# Fitting an antibody to the helices of a metal-dependent regulator

A glutamine projects from a helix of the target, a metal-dependent transcriptional regulator from a Tissierellia bacterium, and the starting antibody Fv gathers a tyrosine, a leucine and a phenylalanine around it. Nearby, glutamates and arginines mingle with nonpolar side chains.

Target sequence: MKLYESAEDYLETILMLSEELEQVRSVDVANKMSFSKASVSVAMKKLREQNLVEFDSDGGIHLLPKGREIAERVYQKHMAIARFLRQIGVDPVTATQEACKIEHDISEDTFLKLIAHSQAIEEMKNS

Starting antibody: VH: EVQLVESGGGLVKPGGSLKLSCAASGFYFFLFDMSWVRQTPEKRLEWVATIDDYGNEKYYPDSVKGRFTISRDNAKNSLYLQMSSLRSEDTAMYYCARIFELSVTNARFKYWGQGTSVTVSS VL: EIVLTQSPALMAASPGEKVTITCSVSLSDSNSKLFWYQQKSETSPKPWIYGTSKLESGVPVRFSGSGSGTSYSLTISSMEAEDAATYYCQQNYNDRSTFGGGTKLEIK

All structures and outcomes here are computed, and none is confirmed by experiment. Antibody residues are marked HC (heavy chain) or LC (light chain) and numbered sequentially along each chain; unmarked residues belong to the target. Each variant is made from, and compared with, the working design, the best so far.

## The first and third heavy-chain loops

HC Phe27 only grazes Gln76, while HC Phe32 rests against it. Does HC F27L + HC F32Q weaken or strengthen the association? It weakens it, by prediction.

Both new residues only brush Gln76, and the backbone hydrogen bonds linking HC Tyr28 with Gln76 and HC Phe30 with Arg83 disappear. Despite some new packing nearby, removing the rings seems to unsettle the loop.

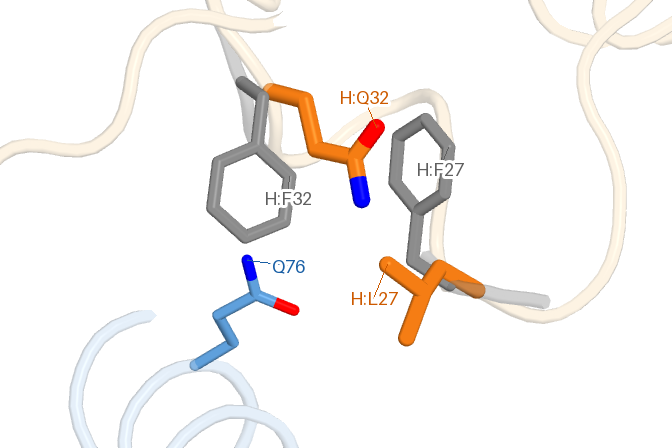
HC F27L + HC F32Q beside Gln76, with the earlier binder overlaid on the new pose, old side chains gray, new ones orange and target residues blue. In every panel, a dashed line is a polar contact in that particular model; the text counts only contacts that most of the models share.

HC Tyr28 lies against Gln76 and Phe111, and HC Leu102 against Leu15, Glu19 and Tyr75. Would you expect HC Y28F + HC L102D to destabilise the complex? Yes, it is predicted to be greatly destabilised.

No reliable binding arrangement emerges. An aspartate beside Glu19 and nonpolar neighbours is a plausible cause, though the missing tyrosine hydroxyl may also matter.

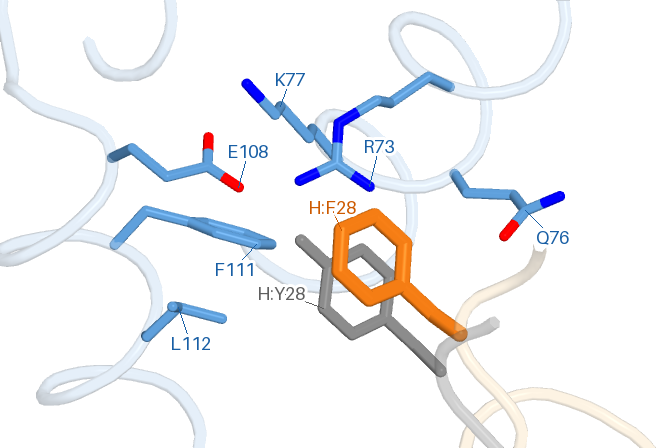
HC Y28F with Gln76, Lys77, Glu108 and Phe111.

At the same positions, is HC Y28E + HC L102R predicted to bind less well than the working design? Yes, far weaker binding is predicted.

Again the antibody cannot be placed with confidence. Arginine could in principle pair with Glu19, but both mutations put charge where uncharged side chains were packed, which is probably costly.

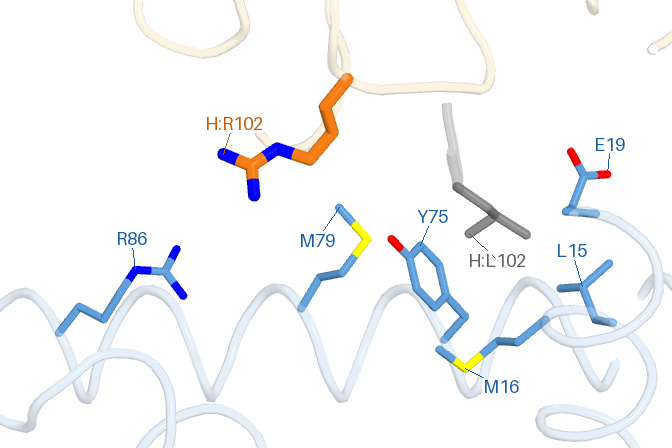
HC L102R, overlaid on the earlier pose, with Leu15, Met16, Glu19 and Tyr75.

HC L102I + LC S57T reshapes that leucine and replaces a serine that skims Leu63 and Arg68. Does it weaken predicted binding? No, it is predicted to strengthen it, and both mutations enter the working design.

HC Ile102 keeps the leucine's partners, LC Thr57 settles against Pro65, and LC Lys54 gains contact with Ser18. Isoleucine preserves nonpolar character and threonine adds a methyl group, so either may improve the fit.

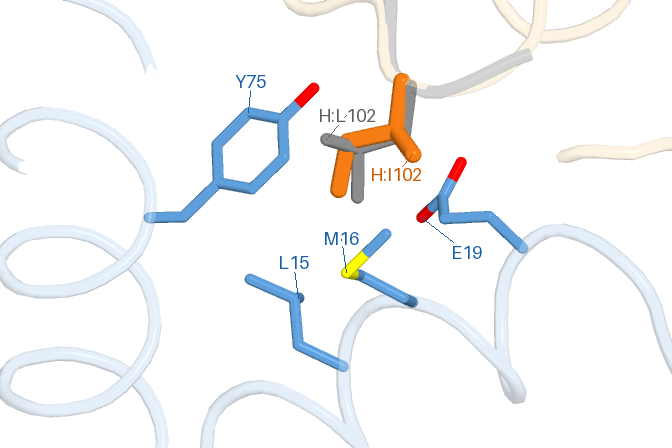
HC L102I among Leu15, Met16, Glu19 and Tyr75.

## Aromatic residues around Gln76

HC Phe30 lies across Arg83, Ile115 and Gln119, and HC Phe32 meets Gln76. Is HC F30Y + HC F32S expected to be affinity-enhancing, affinity-reducing or neutral? It is predicted to be affinity-reducing.

HC Ser32 hydrogen-bonds to Gln76, but HC Tyr30 leaves Arg83 for Leu112, and HC Leu31 loses Met79. New hydrogen bonds apparently fail to compensate for a differently seated loop.

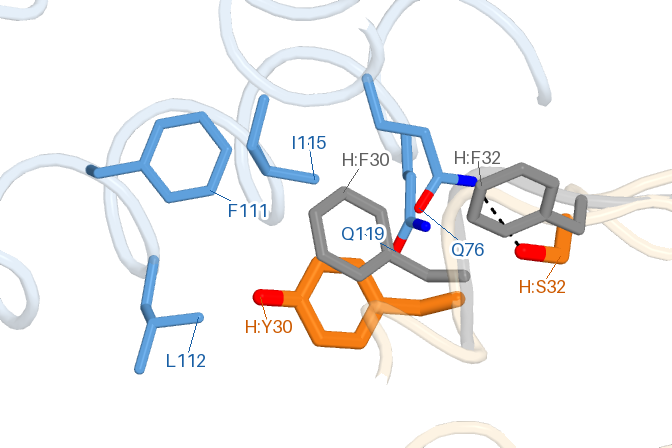
HC F30Y + HC F32S with Gln76, Leu112 and Ile115, the earlier binder overlaid on the new pose.

HC Tyr28 now touches Lys77 as well as Gln76 and Phe111, while the framework residue LC Tyr50 brushes Ser18 and Glu19. Is HC Y28R + LC Y50T expected to make the antibody stick better? No, predicted binding is much worse.

The modelled placement is too uncertain to interpret. Arginine may sit poorly near Lys77, but either lost ring could contribute.

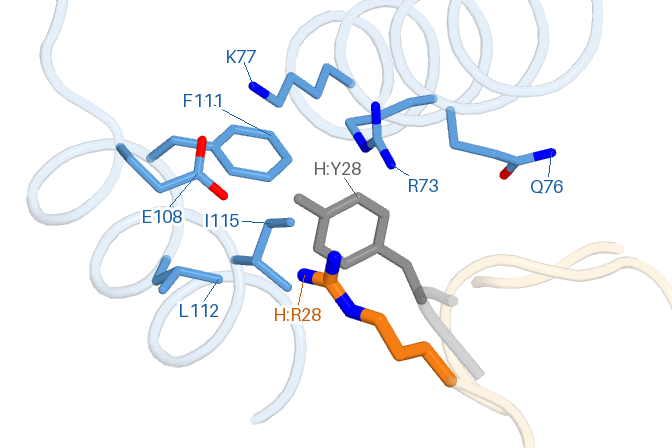
HC Y28R with Arg73, Gln76, Lys77 and Phe111.

HC Phe32 leans on Gln76, and HC Phe100 on Glu72, a helical turn away. Does HC F32Y + HC F100D weaken or strengthen the association? It sharply weakens the modelled association.

HC Tyr32 keeps its packing and adds a hydrogen bond to Gln76. HC Asp100, however, brings negative charge close to Glu72, which loses its hydrogen bond with HC Tyr111. Trading a ring for repulsion is the likelier culprit.

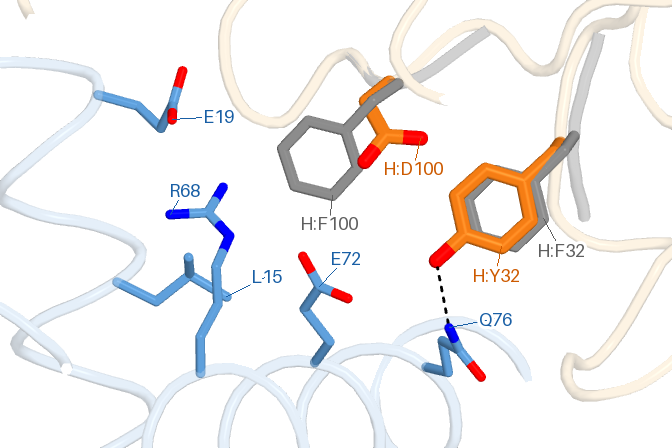
HC F32Y + HC F100D with Arg68, Glu72 and Gln76.

## The surface from Glu19 to Arg68

HC Thr105 has no lasting target contact, and HC Lys110 sits near the similarly charged Arg68. Would you expect HC T105K + HC K110R to destabilise the complex? No, it is predicted to be stabilised, and both mutations are kept.

HC Lys105 finds no steady partner, but HC Arg110 packs against Arg68 despite the charge. HC Phe100, HC Tyr111 and LC Thr57 gain packing too. The flat ends of arginines can stack, which may explain the benefit.

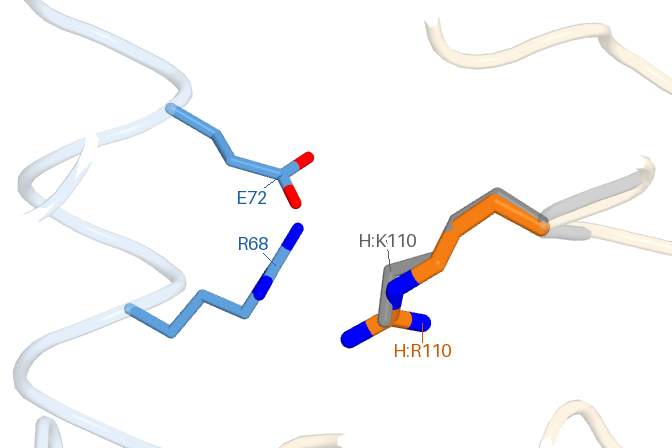
HC K110R beside Arg68 and Glu72.

HC Ile102 now nestles among Leu15, Met16, Glu19 and Tyr75, while HC Arg110 touches Arg68. Would HC I102F + HC R110E be expected to bind less well? Yes, weaker binding is predicted.

HC Phe102 loses Leu15, perhaps because its ring fits less neatly. HC Glu110 forms a salt bridge with Arg68 but also approaches Glu72, where HC Phe100 and HC Tyr111 lose packing. A charge that suits one neighbour may offend the next.

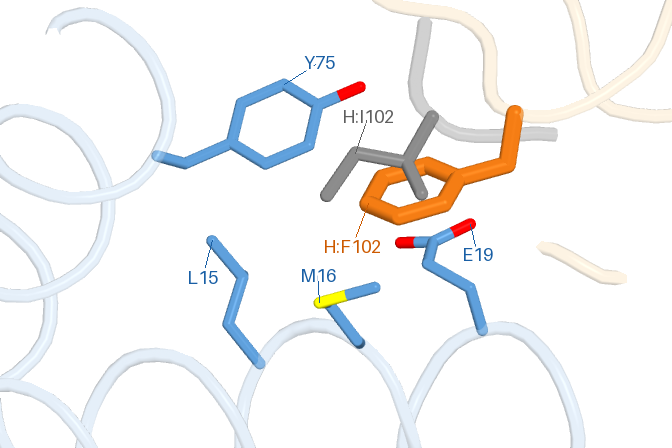
HC I102F among Leu15, Met16, Glu19 and Tyr75.

HC Ser103 hardly reaches Glu19 and Glu20, while LC Thr57 contacts Pro65 and Arg68 and hydrogen-bonds to the latter. Does HC S103T + LC T57S weaken modelled binding? Yes, it is predicted to.

HC Thr103 meets Glu19, and LC Ser57 bonds to the Leu63 backbone instead of Arg68. Meanwhile HC Ile102 loses Met16, HC Arg110 loses its packing on Arg68, and LC Tyr50 loses a hydrogen bond to Ser18. These indirect losses may outweigh the gains.

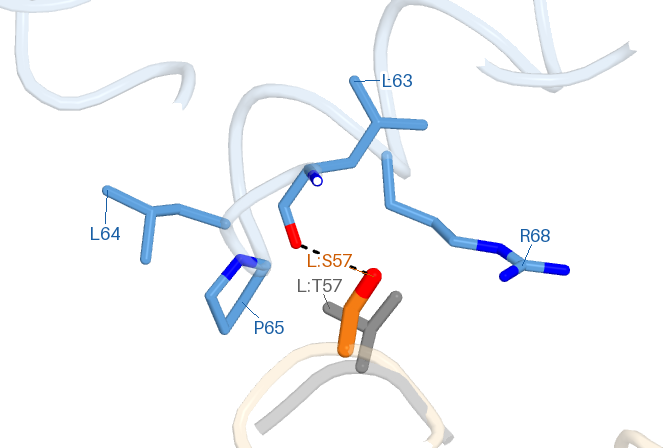
LC T57S with Leu63, Leu64, Pro65 and Arg68.

## Across the site, from Glu22 to Arg83

HC Phe30 spans Arg83, Ile115 and Gln119, while LC Lys54 touches Glu22 and hydrogen-bonds to the backbone of Ser18 and Leu21. How would you classify the predicted effect of HC F30Y + LC K54Q: affinity-enhancing, affinity-reducing or neutral? It is predicted to be about neutral, so the working design stands.

Both replacements preserve these contacts, and LC Gln54 adds a bond to the Glu22 backbone. Tyrosine thus seems tolerable, hinting that HC F32S was the trouble in its earlier pairing.

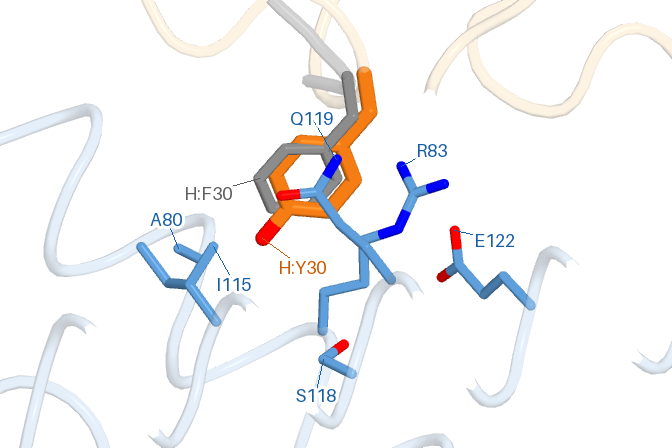
HC F30Y with Ala80, Arg83, Ile115 and Gln119.

HC Arg110 rests on Arg68, and HC Tyr111 both packs against and hydrogen-bonds to Glu72. In your view, is HC R110Y + HC Y111N expected to make the antibody stick better? Yes, computed binding improves, and both mutations carry forward.

HC Tyr110 still covers Arg68, HC Asn111 makes no steady contact, and HC Phe30 gains Ala80. A neutral ring plausibly keeps the packing while removing repulsion, although neither mutation is tested alone.

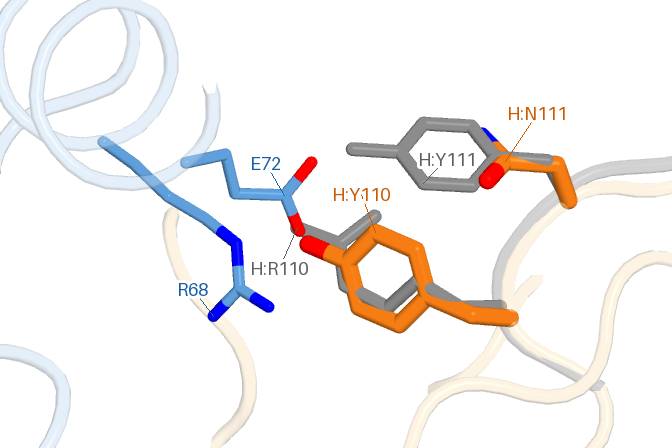
HC R110Y + HC Y111N beside Arg68 and Glu72.

With HC Tyr28 against Gln76 and Phe111, and HC Tyr110 against Arg68, does HC Y28K + HC Y110F weaken or strengthen the association? It greatly weakens the predicted association.

HC Phe110 retains Arg68. HC Lys28 keeps Phe111 and the backbone hydrogen bond but stops packing on Gln76, and HC Phe30 loses Ala80. Removing the HC Tyr28 ring is a reasonable suspect, though these modest changes do not fully explain so large a drop.

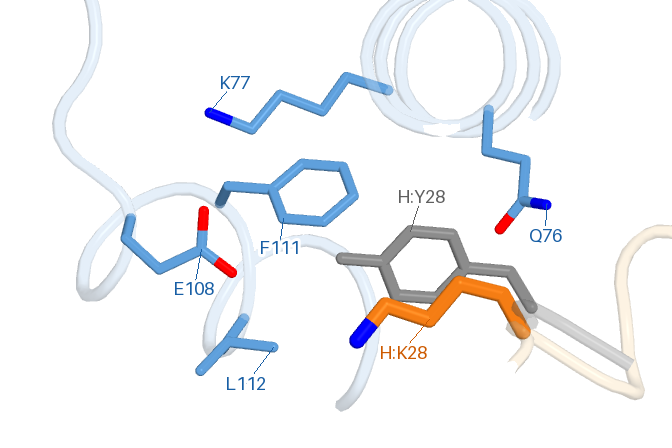
HC Y28K with Gln76, Lys77, Glu108 and Phe111.

HC Leu31 fits against Gln76, Met79 and Ala80, and HC Ile102 against Leu15, Met16, Glu19 and Tyr75. Would you expect HC L31E + HC I102Q to destabilise the complex? Yes, severe destabilisation is predicted.

HC Glu31 bonds to the Ala80 backbone but loses Gln76, HC Gln102 loses Leu15 and Met16, and HC Phe30 releases Arg83. Polar groups probably gain too little on these largely nonpolar patches to repay shedding their water.

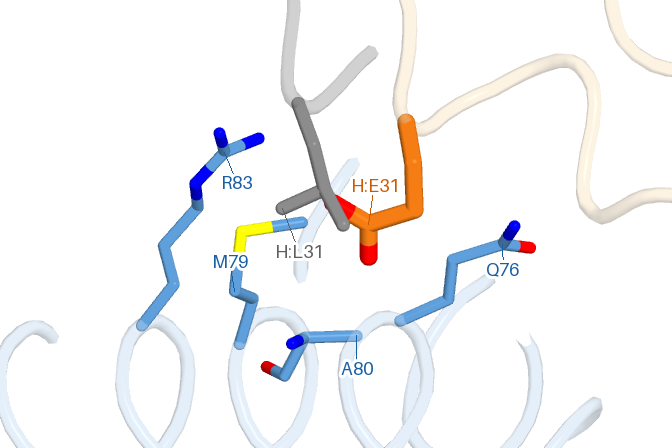
HC L31E with Gln76, Met79, Ala80 and Arg83.

## The whole interface

The best design carries HC L102I + HC T105K + HC K110Y + HC Y111N + LC S57T. Its interface is confidently modelled, and it is predicted to bind far better than the starting antibody.

Final sequences: VH: EVQLVESGGGLVKPGGSLKLSCAASGFYFFLFDMSWVRQTPEKRLEWVATIDDYGNEKYYPDSVKGRFTISRDNAKNSLYLQMSSLRSEDTAMYYCARIFEISVKNARFYNWGQGTSVTVSS VL: EIVLTQSPALMAASPGEKVTITCSVSLSDSNSKLFWYQQKSETSPKPWIYGTSKLETGVPVRFSGSGSGTSYSLTISSMEAEDAATYYCQQNYNDRSTFGGGTKLEIK

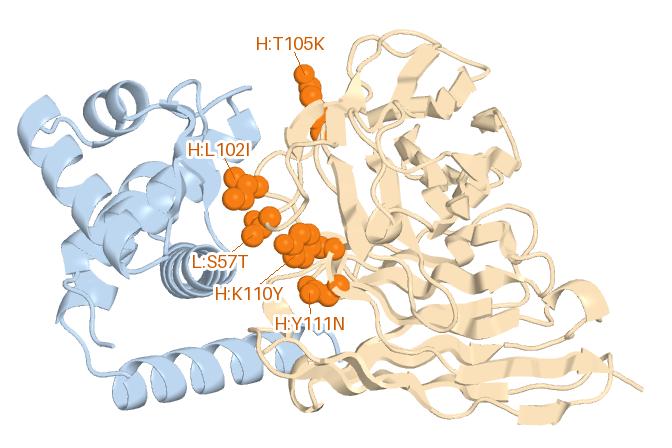
The final complex, with the target pale blue, the antibody pale orange and side chains that differ from the start as orange spheres.

The predictions favor aromatic and nonpolar cover around Gln76, supplied by HC Tyr28, HC Leu31 and HC Phe32, with phenylalanine or tyrosine at HC position 30. They favor a branched aliphatic residue at HC 102, a ring at HC 100 against Glu72, tyrosine at HC 110 against Arg68, and threonine at LC 57 beside Pro65. Polar links complete the modelled interface: HC Asp53 and HC Tyr54 with Arg83, HC Arg98 with Glu72, and HC Asn106 and HC Arg108 with Glu19, all untested by mutation. At LC 54, either lysine or glutamine can donate hydrogen bonds to the target backbone.

Because the mutations come in pairs, each preference is an inference. Still, the predictions argue against charge at HC 28, 31 or 100, charged or polar residues at HC 102, removing the ring at HC 32, and a salt bridge to Arg68 that also puts an acid beside Glu72.